Mutating an antibody Fv against an EthD domain-containing protein

The target is an EthD domain-containing protein from Nocardiaceae: MEQGILYVTSRPSSREREAEYNEWYGLHLREVCAIPGFTGARRFAPVQDDGPYVAVYDIEAEDITEALAGLYAATAKEGQMQLSDSMQMDPPPTIRLLRLCGTHAVNR

The starting Fv, numbered sequentially along each chain, is: VH: EVKLEESGGGLVQPGGSMKLSCVASGFHSNHYSINWVRQSPEKGLEWVAEIKFKPNKEVTYYAESVKGRFTISSDKSKRSVYLQMNNLRAEDTGIYFCSLIILYMAYWGQGTLVTVSS VL: QAVVTQESALTTSPGETVTLTCRSSTGAITESSEFNWVQEKPDHLFTGLIGGVNLRNPGVPARFSGSLIGDKAALTITGAQTDDEAIYFCALRYDNSWVFGGGTKLTVL

Predicted structure:
Amino acid sequence: MEQGILYVTSRPSSREREAEYNEWYGLHLREVCAIPGFTGARRFAPVQDDGPYVAVYDIEAEDITEALAGLYAATAKEGQMQLSDSMQMDPPPTIRLLRLCGTHAVNR
Amino acid sequence: EVKLEESGGGLVQPGGSMKLSCVASGFHSNHYSINWVRQSPEKGLEWVAEIKFKPNKEVTYYAESVKGRFTISSDKSKRSVYLQMNNLRAEDTGIYFCSLIILYMAYWGQGTLVTVSS
Amino acid sequence: QAVVTQESALTTSPGETVTLTCRSSTGAITESSEFNWVQEKPDHLFTGLIGGVNLRNPGVPARFSGSLIGDKAALTITGAQTDDEAIYFCALRYDNSWVFGGGTKLTVL
């Protein structure tokens, strides 16, 4: 089993639509996590600047690239993955697939 | 399965008109674009026009070489995108492809040949 | 005028790793760039390979990977096969237009 993440940065399409964007993203996290290989998700808001929001999806699969392929295949299925126009698409979200290459745990 | 089929190419005289069609199916996205790209021996691959689909609007863009002569349009009920080409010139000769982009993923059709010759 | 530049030709052998590059006159290609790698096989058969910098299209073999090397985009074929012999184009969106490179002819001997 490989471990990795899908790292996604995105922005609301406008300040006025930011609440709509965040509400939609809650549903979107669940839609992504329904795809085989995705095991959880966390979302992060900018703290001290107007930078993008970040979604981090945990992936566990024999081949983490097949999980990414499954995500794109879901865009072909009616009703399975609907993107909101409250998310900025010009430019589109950035998307990175990353393999786990190191860990450290704090002993308590 | 994503599928793209172009049609409508053929022989046309300079100054003439032609309408190409692209039927695009096998996907369910509310954010995507269809692009016309042409290939010729002289210029290689050259982007021609784009129509971007968003939930409540369409946005179109054109290469400078075709602006004012070509019009991209759609009929969503037929899953079709069209390229109306007017005032055709010899340099418009080429194989015309439609290409679908969903986010970053690009899919291509088989192409249709347009020959502009006397 | 944006110019997208690729190697005109590269030669490799079955089992070798080969890297193709794509550079833009408009600046660095980044992970936020609207960018694609496309394969052309005879007769004018185009297949999308990589979307964005490194997102492999569904059904594309795992030996194809995308990356950034400095300011350039790169396509790497790890363990090239004879049927990888093709022309490889990159395309970059700039100023609401798409700009294609001239293509790299890859020969696999």

All structures and effects described here are predictions from models, and none has been checked by experiment.

The first round introduces light-chain Asn54Asp in CDR-L2, and the predicted effect is positive. Asparagine only grazes target Arg96, whereas aspartate rests against it and forms a salt bridge, and neighboring light-chain Val53 also comes into contact with it. Adding a complementary charge without adding bulk probably explains the gain. This design becomes the parent.

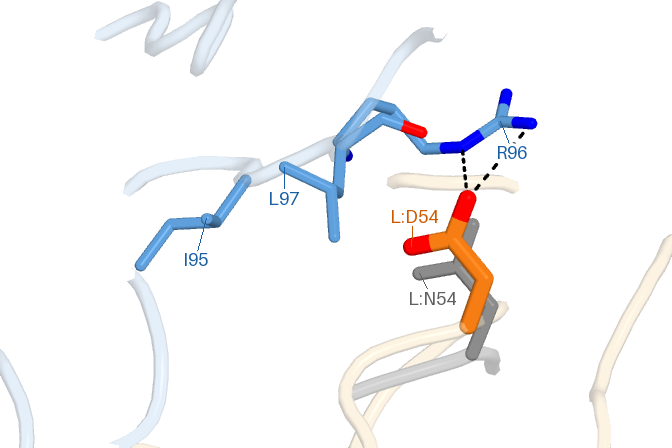
Light-chain Asn54Asp is shown beside target Ile95, Arg96 and Leu97, with the old side chain gray, the new one orange and the target's residues blue. In every panel, a dashed line is a polar contact in that particular model; the description keeps to bonds found in a majority of the models.

Round two pairs heavy-chain Leu103Pro in CDR-H3 with light-chain Arg56Lys in CDR-L2. The predicted effect is negative. Leucine lies against target Tyr72, while proline meets target Met89 instead. Lysine retains arginine's charge but loses its hydrogen bond to target Thr65. Either loss could be responsible, and the parent is kept.

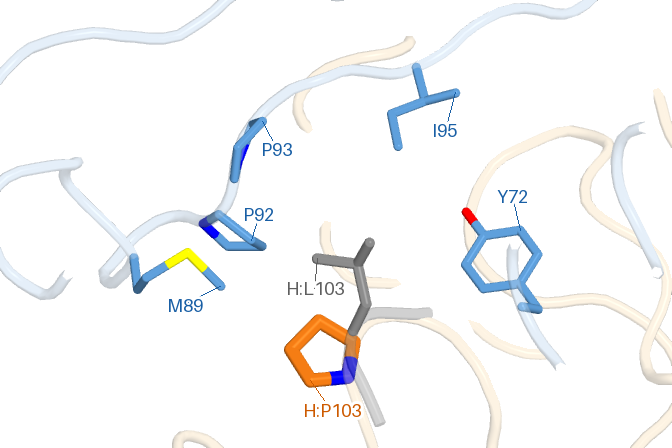
Heavy-chain Leu103Pro is shown with target Tyr72, Met89, Pro92, Pro93 and Ile95.

Heavy-chain His28Ile, in CDR-H1, has a negative predicted effect in round three and is set aside. The main-chain hydrogen bond to target Ala76 survives, as does contact with target Glu78, but contact with target Lys77 disappears. A polar ring may suit this charged loop better than a branched hydrocarbon does.

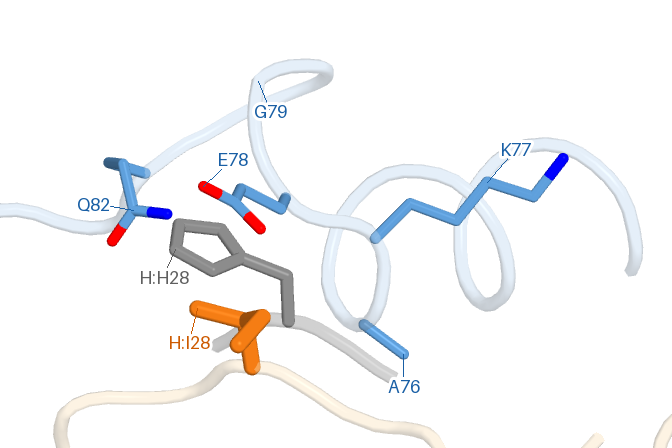
Heavy-chain His28Ile is shown with target Ala76, Lys77, Glu78 and Gln82.

In round four, light-chain Ser32Asp in CDR-L1 accompanies light-chain Asp54Gly, and the predicted effect is strongly negative. Where serine merely brushes target Thr94, aspartate settles against it and forms a salt bridge to target Arg96. Glycine, however, makes no lasting contact, and light-chain Val53 also lets go of the arginine. The new salt bridge apparently cannot replace the old one, although this pair does not separate the two effects. Neither mutation is retained.

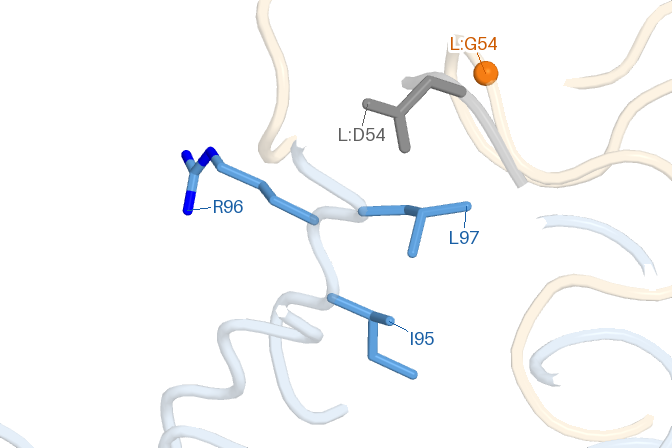
Light-chain Asp54Gly is shown with target Ile95, Arg96 and Leu97.

Round five tries light-chain Leu55Ile in CDR-L2, with a strongly negative predicted effect. Both isomers touch target Leu68, Tyr72 and Ile95, so their own contacts do not explain the drop. Branching closer to the backbone may disturb the loop, as suggested by the loss of the contact between light-chain Val53 and target Arg96. Leucine stays.

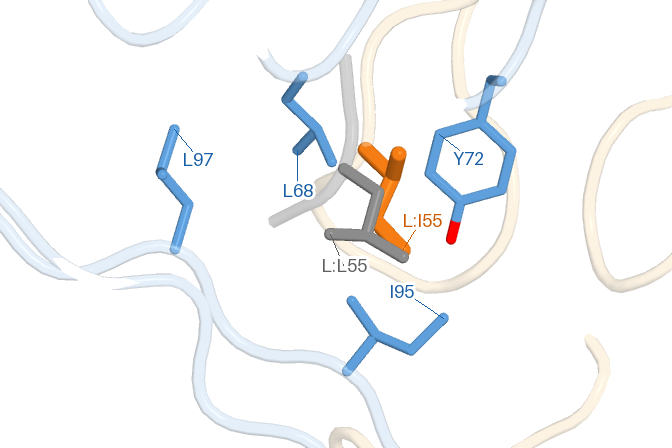
Light-chain Leu55Ile is shown with target Leu68, Tyr72, Ile95 and Leu97.

For heavy-chain Phe27Gln in CDR-H1 together with heavy-chain Leu103Gln, in round six, the predicted effect is strongly negative. In the parent, phenylalanine lies against target Ala76 and leucine against target Tyr72. The variant cannot be placed reliably on the target, so its contacts are unknown. Replacing two hydrophobic side chains with polar amides is a plausible cause, but neither can be singled out, and both are discarded.

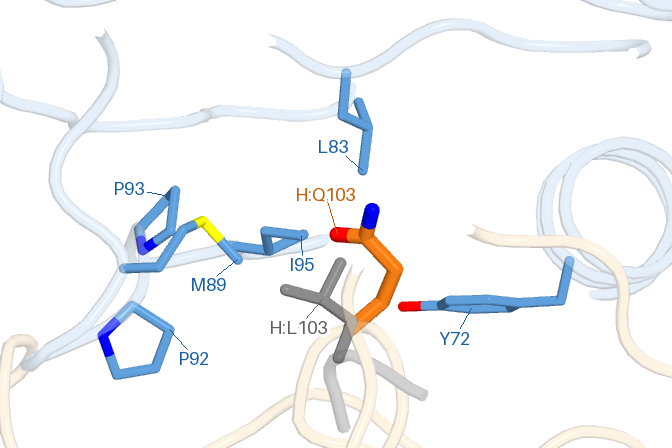
Heavy-chain Leu103Gln is shown with target Tyr72, Leu83, Met89, Pro92 and Ile95.

Round seven makes light-chain Asp54Glu. Its predicted effect is negative, and aspartate remains. Glutamate preserves the salt bridge to target Arg96 and adds a hydrogen bond to the backbone of target Leu97, but neither it nor light-chain Val53 packs against the arginine any longer. Charge alone seems insufficient: the shorter acid may allow a closer fit.

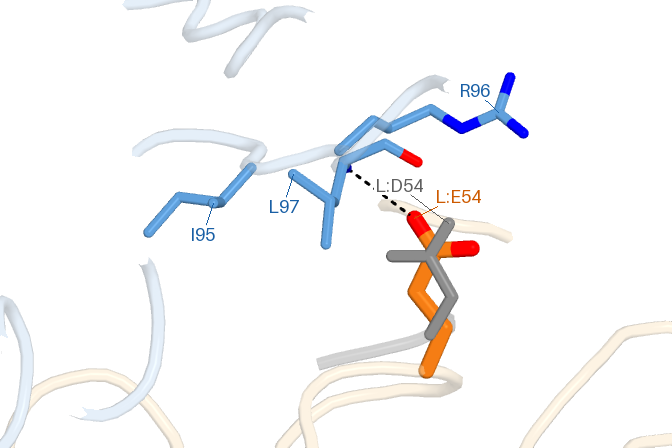
Light-chain Asp54Glu is shown with target Ile95, Arg96 and Leu97.

Heavy-chain Leu103Asp, in round eight, has a strongly negative predicted effect and is dropped. Leucine's contact with target Tyr72 gives way to a complex too uncertain to interpret. The surrounding target surface is largely nonpolar, and a carboxylate there would probably shed water without finding a compensating charge. The results with proline and glutamine also fit a preference for leucine, though each came with another mutation.

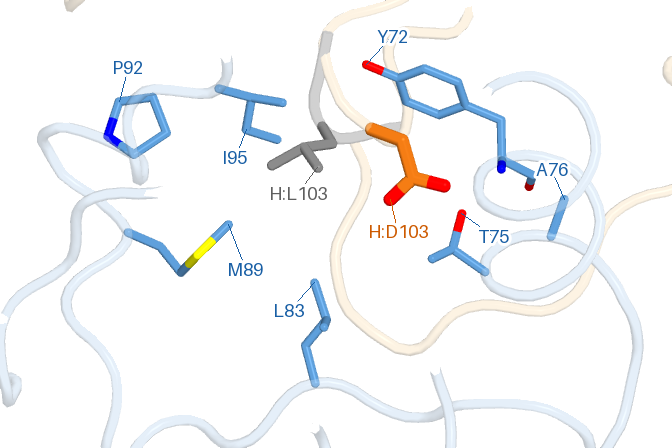
Heavy-chain Leu103Asp is laid onto the parent's pose, with target Tyr72, Leu83, Met89, Pro92 and Ile95 drawn.

With light-chain Asp54Leu in round nine, the predicted effect is strongly negative, and the parent stands. Leucine is branched much like aspartate but has no charge, and it loses both the salt bridge and the packing with target Arg96. Taken with asparagine, glycine and glutamate, it suggests that this position needs a side chain that is both short and acidic.

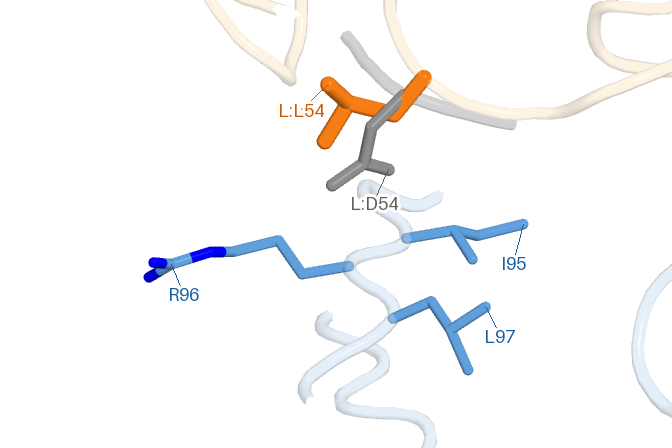
Light-chain Asp54Leu is shown with target Ile95, Arg96 and Leu97.

Round ten introduces light-chain Glu31Ala in CDR-L1, for which the predicted effect is negative. Glutamate supplies another salt bridge to target Arg96, while alanine can only touch it. An arginine's guanidinium group can engage more than one carboxylate, and this one appears to benefit from both. Glutamate is kept.

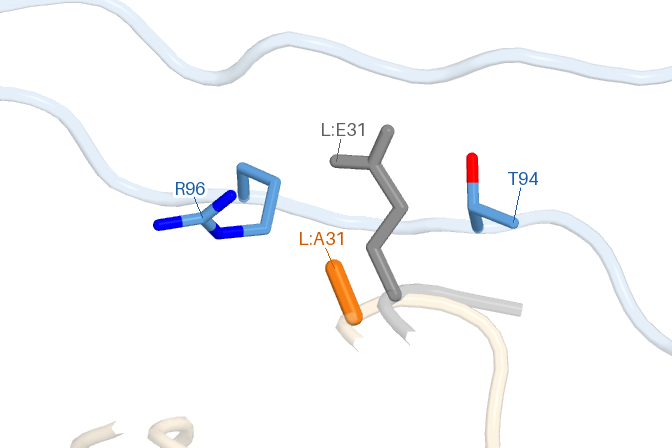
Light-chain Glu31Ala is shown with target Thr94 and Arg96.

In round eleven, heavy-chain Lys54Arg in CDR-H2 has a positive predicted effect. Both residues form a salt bridge with target Asp90, but arginine also lies against target Met89, and nearby heavy-chain Asn56 gains a hydrogen bond to target Asp85. The broader guanidinium group may fit this loop better, although contacts also shift in CDR-H1 and CDR-H3. The variant becomes the parent.

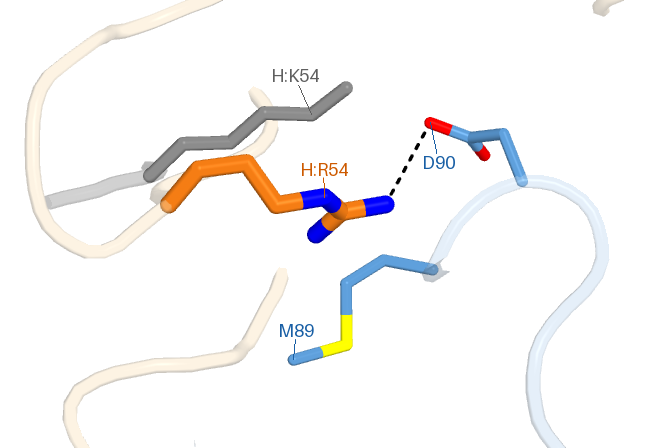
Heavy-chain Lys54Arg is shown with target Met89 and Asp90.

Round twelve combines heavy-chain His31Phe in CDR-H1 with heavy-chain Tyr104His in CDR-H3. The predicted effect is neutral. Phenylalanine keeps histidine's contacts with target Leu83 and Met89 and extends to target Ser84 and Asp85. The new His104, like tyrosine, touches target Ile95 and hydrogen-bonds to the backbone of target Pro93, and it adds contact with target Pro92. Lost contacts between CDR-H1 and target Gln82 may offset these additions. The parent is unchanged.

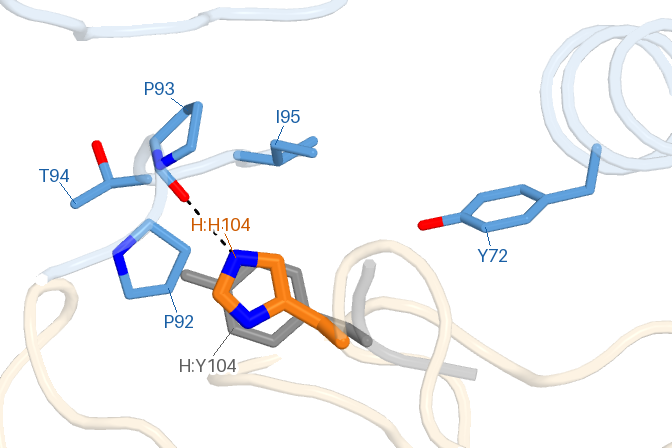
Heavy-chain Tyr104His is shown with target Tyr72, Pro92, Pro93 and Ile95.

Heavy-chain Met105Ile in CDR-H3 and light-chain Ser32Asp together have a negligible predicted effect in round thirteen, and neither is adopted. Isoleucine takes over methionine's hydrophobic contact with target Tyr72. Aspartate, like serine, only skims target Thr94, and with light-chain Asp54 present it forms no salt bridge to target Arg96. This points to Asp54Gly as the likelier source of the loss in round four.

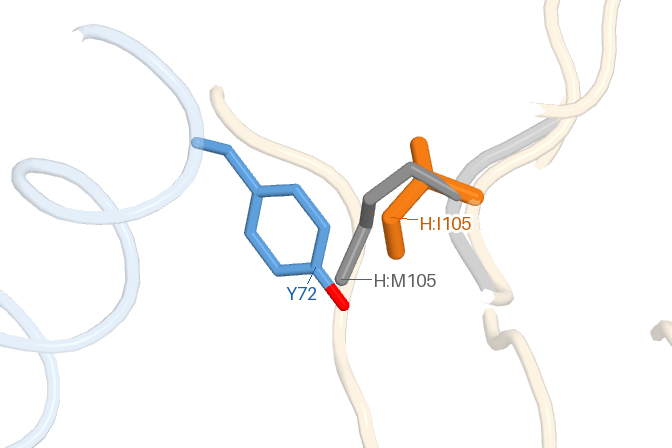
Heavy-chain Met105Ile is shown with target Tyr72.

Round fourteen joins heavy-chain Tyr107Met in CDR-H3 to light-chain Arg56Gln, and the predicted effect is positive. Neither residue at heavy-chain 107 makes persistent contact with the target. Light-chain Arg56 by now only brushes target Thr65 and Leu68, and glutamine does much the same while also grazing target Tyr72. Elsewhere, light-chain Asp54 gains a hydrogen bond to the backbone of target Leu97, and the main-chain bond from heavy-chain His28 moves from target Thr75 to Ala76. The benefit may be indirect and cannot be assigned to either mutation. Both enter the parent.

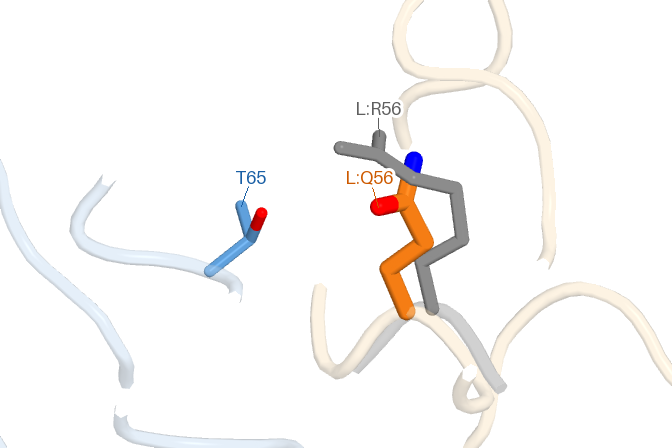
Light-chain Arg56Gln is shown with target Thr65.

In round fifteen, heavy-chain His31Phe alone has a neutral predicted effect. Phenylalanine again adds target Ser84 and Asp85 to histidine's contacts with target Leu83 and Met89, perhaps to no advantage because a nonpolar ring offers little to polar neighbors. The result also suggests that Tyr104His was roughly neutral in round twelve. Histidine stays at heavy-chain 31.

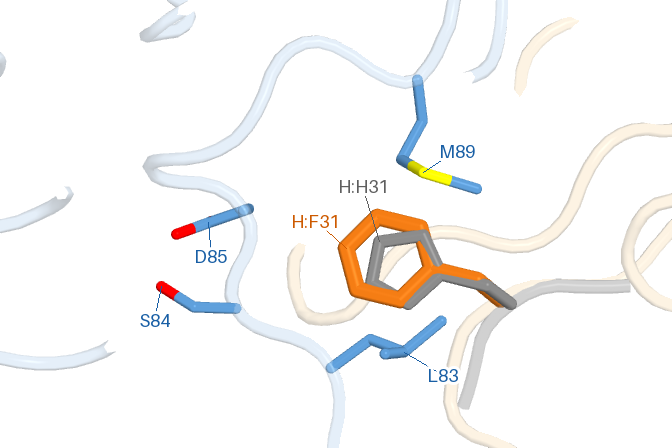
Heavy-chain His31Phe is shown with target Leu83, Ser84, Asp85 and Met89.

The best design overall is that of round fourteen, carrying light-chain Asn54Asp and Arg56Gln and heavy-chain Lys54Arg and Tyr107Met. It is predicted to be far better than the start, and its interface is modelled with confidence.

Its sequence is: VH: EVKLEESGGGLVQPGGSMKLSCVASGFHSNHYSINWVRQSPEKGLEWVAEIKFRPNKEVTYYAESVKGRFTISSDKSKRSVYLQMNNLRAEDTGIYFCSLIILYMAMWGQGTLVTVSS VL: QAVVTQESALTTSPGETVTLTCRSSTGAITESSEFNWVQEKPDHLFTGLIGGVDLQNPGVPARFSGSLIGDKAALTITGAQTDDEAIYFCALRYDNSWVFGGGTKLTVL

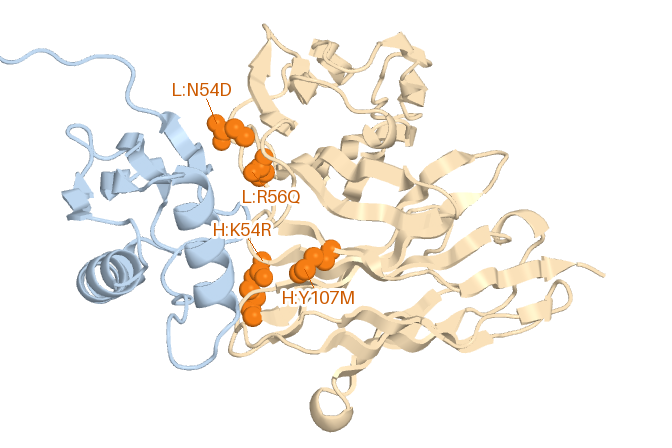
The whole final complex is shown with the target pale blue, the binder pale orange and the side chains that differ from the start as orange spheres.

The predictions favor a binder that meets two opposite charges and covers the hydrophobic surface between them. Target Arg96 is best served by a short acid at light-chain 54, supported by light-chain Glu31. Target Asp90 pairs with basic residues at heavy-chain 52 and 54, with arginine preferred at the latter. Around target Leu68, Tyr72 and Ile95, the models favor leucine at light-chain 55 and heavy-chain 103, and appear to accept methionine or isoleucine at heavy-chain 105 and tyrosine or histidine at heavy-chain 104. In CDR-H1, histidine is favored over isoleucine at position 28, while either histidine or phenylalanine serves at 31. Light-chain Gln56 and heavy-chain Met107 are supported only as a pair.

The changes to avoid, according to these predictions, are removing either acid beside target Arg96, lengthening light-chain Asp54, placing an acid at heavy-chain 103 and exchanging light-chain Leu55 for isoleucine. Additional contacts alone do not ensure a predicted gain; the charge, length and branching of each side chain also have to suit its site.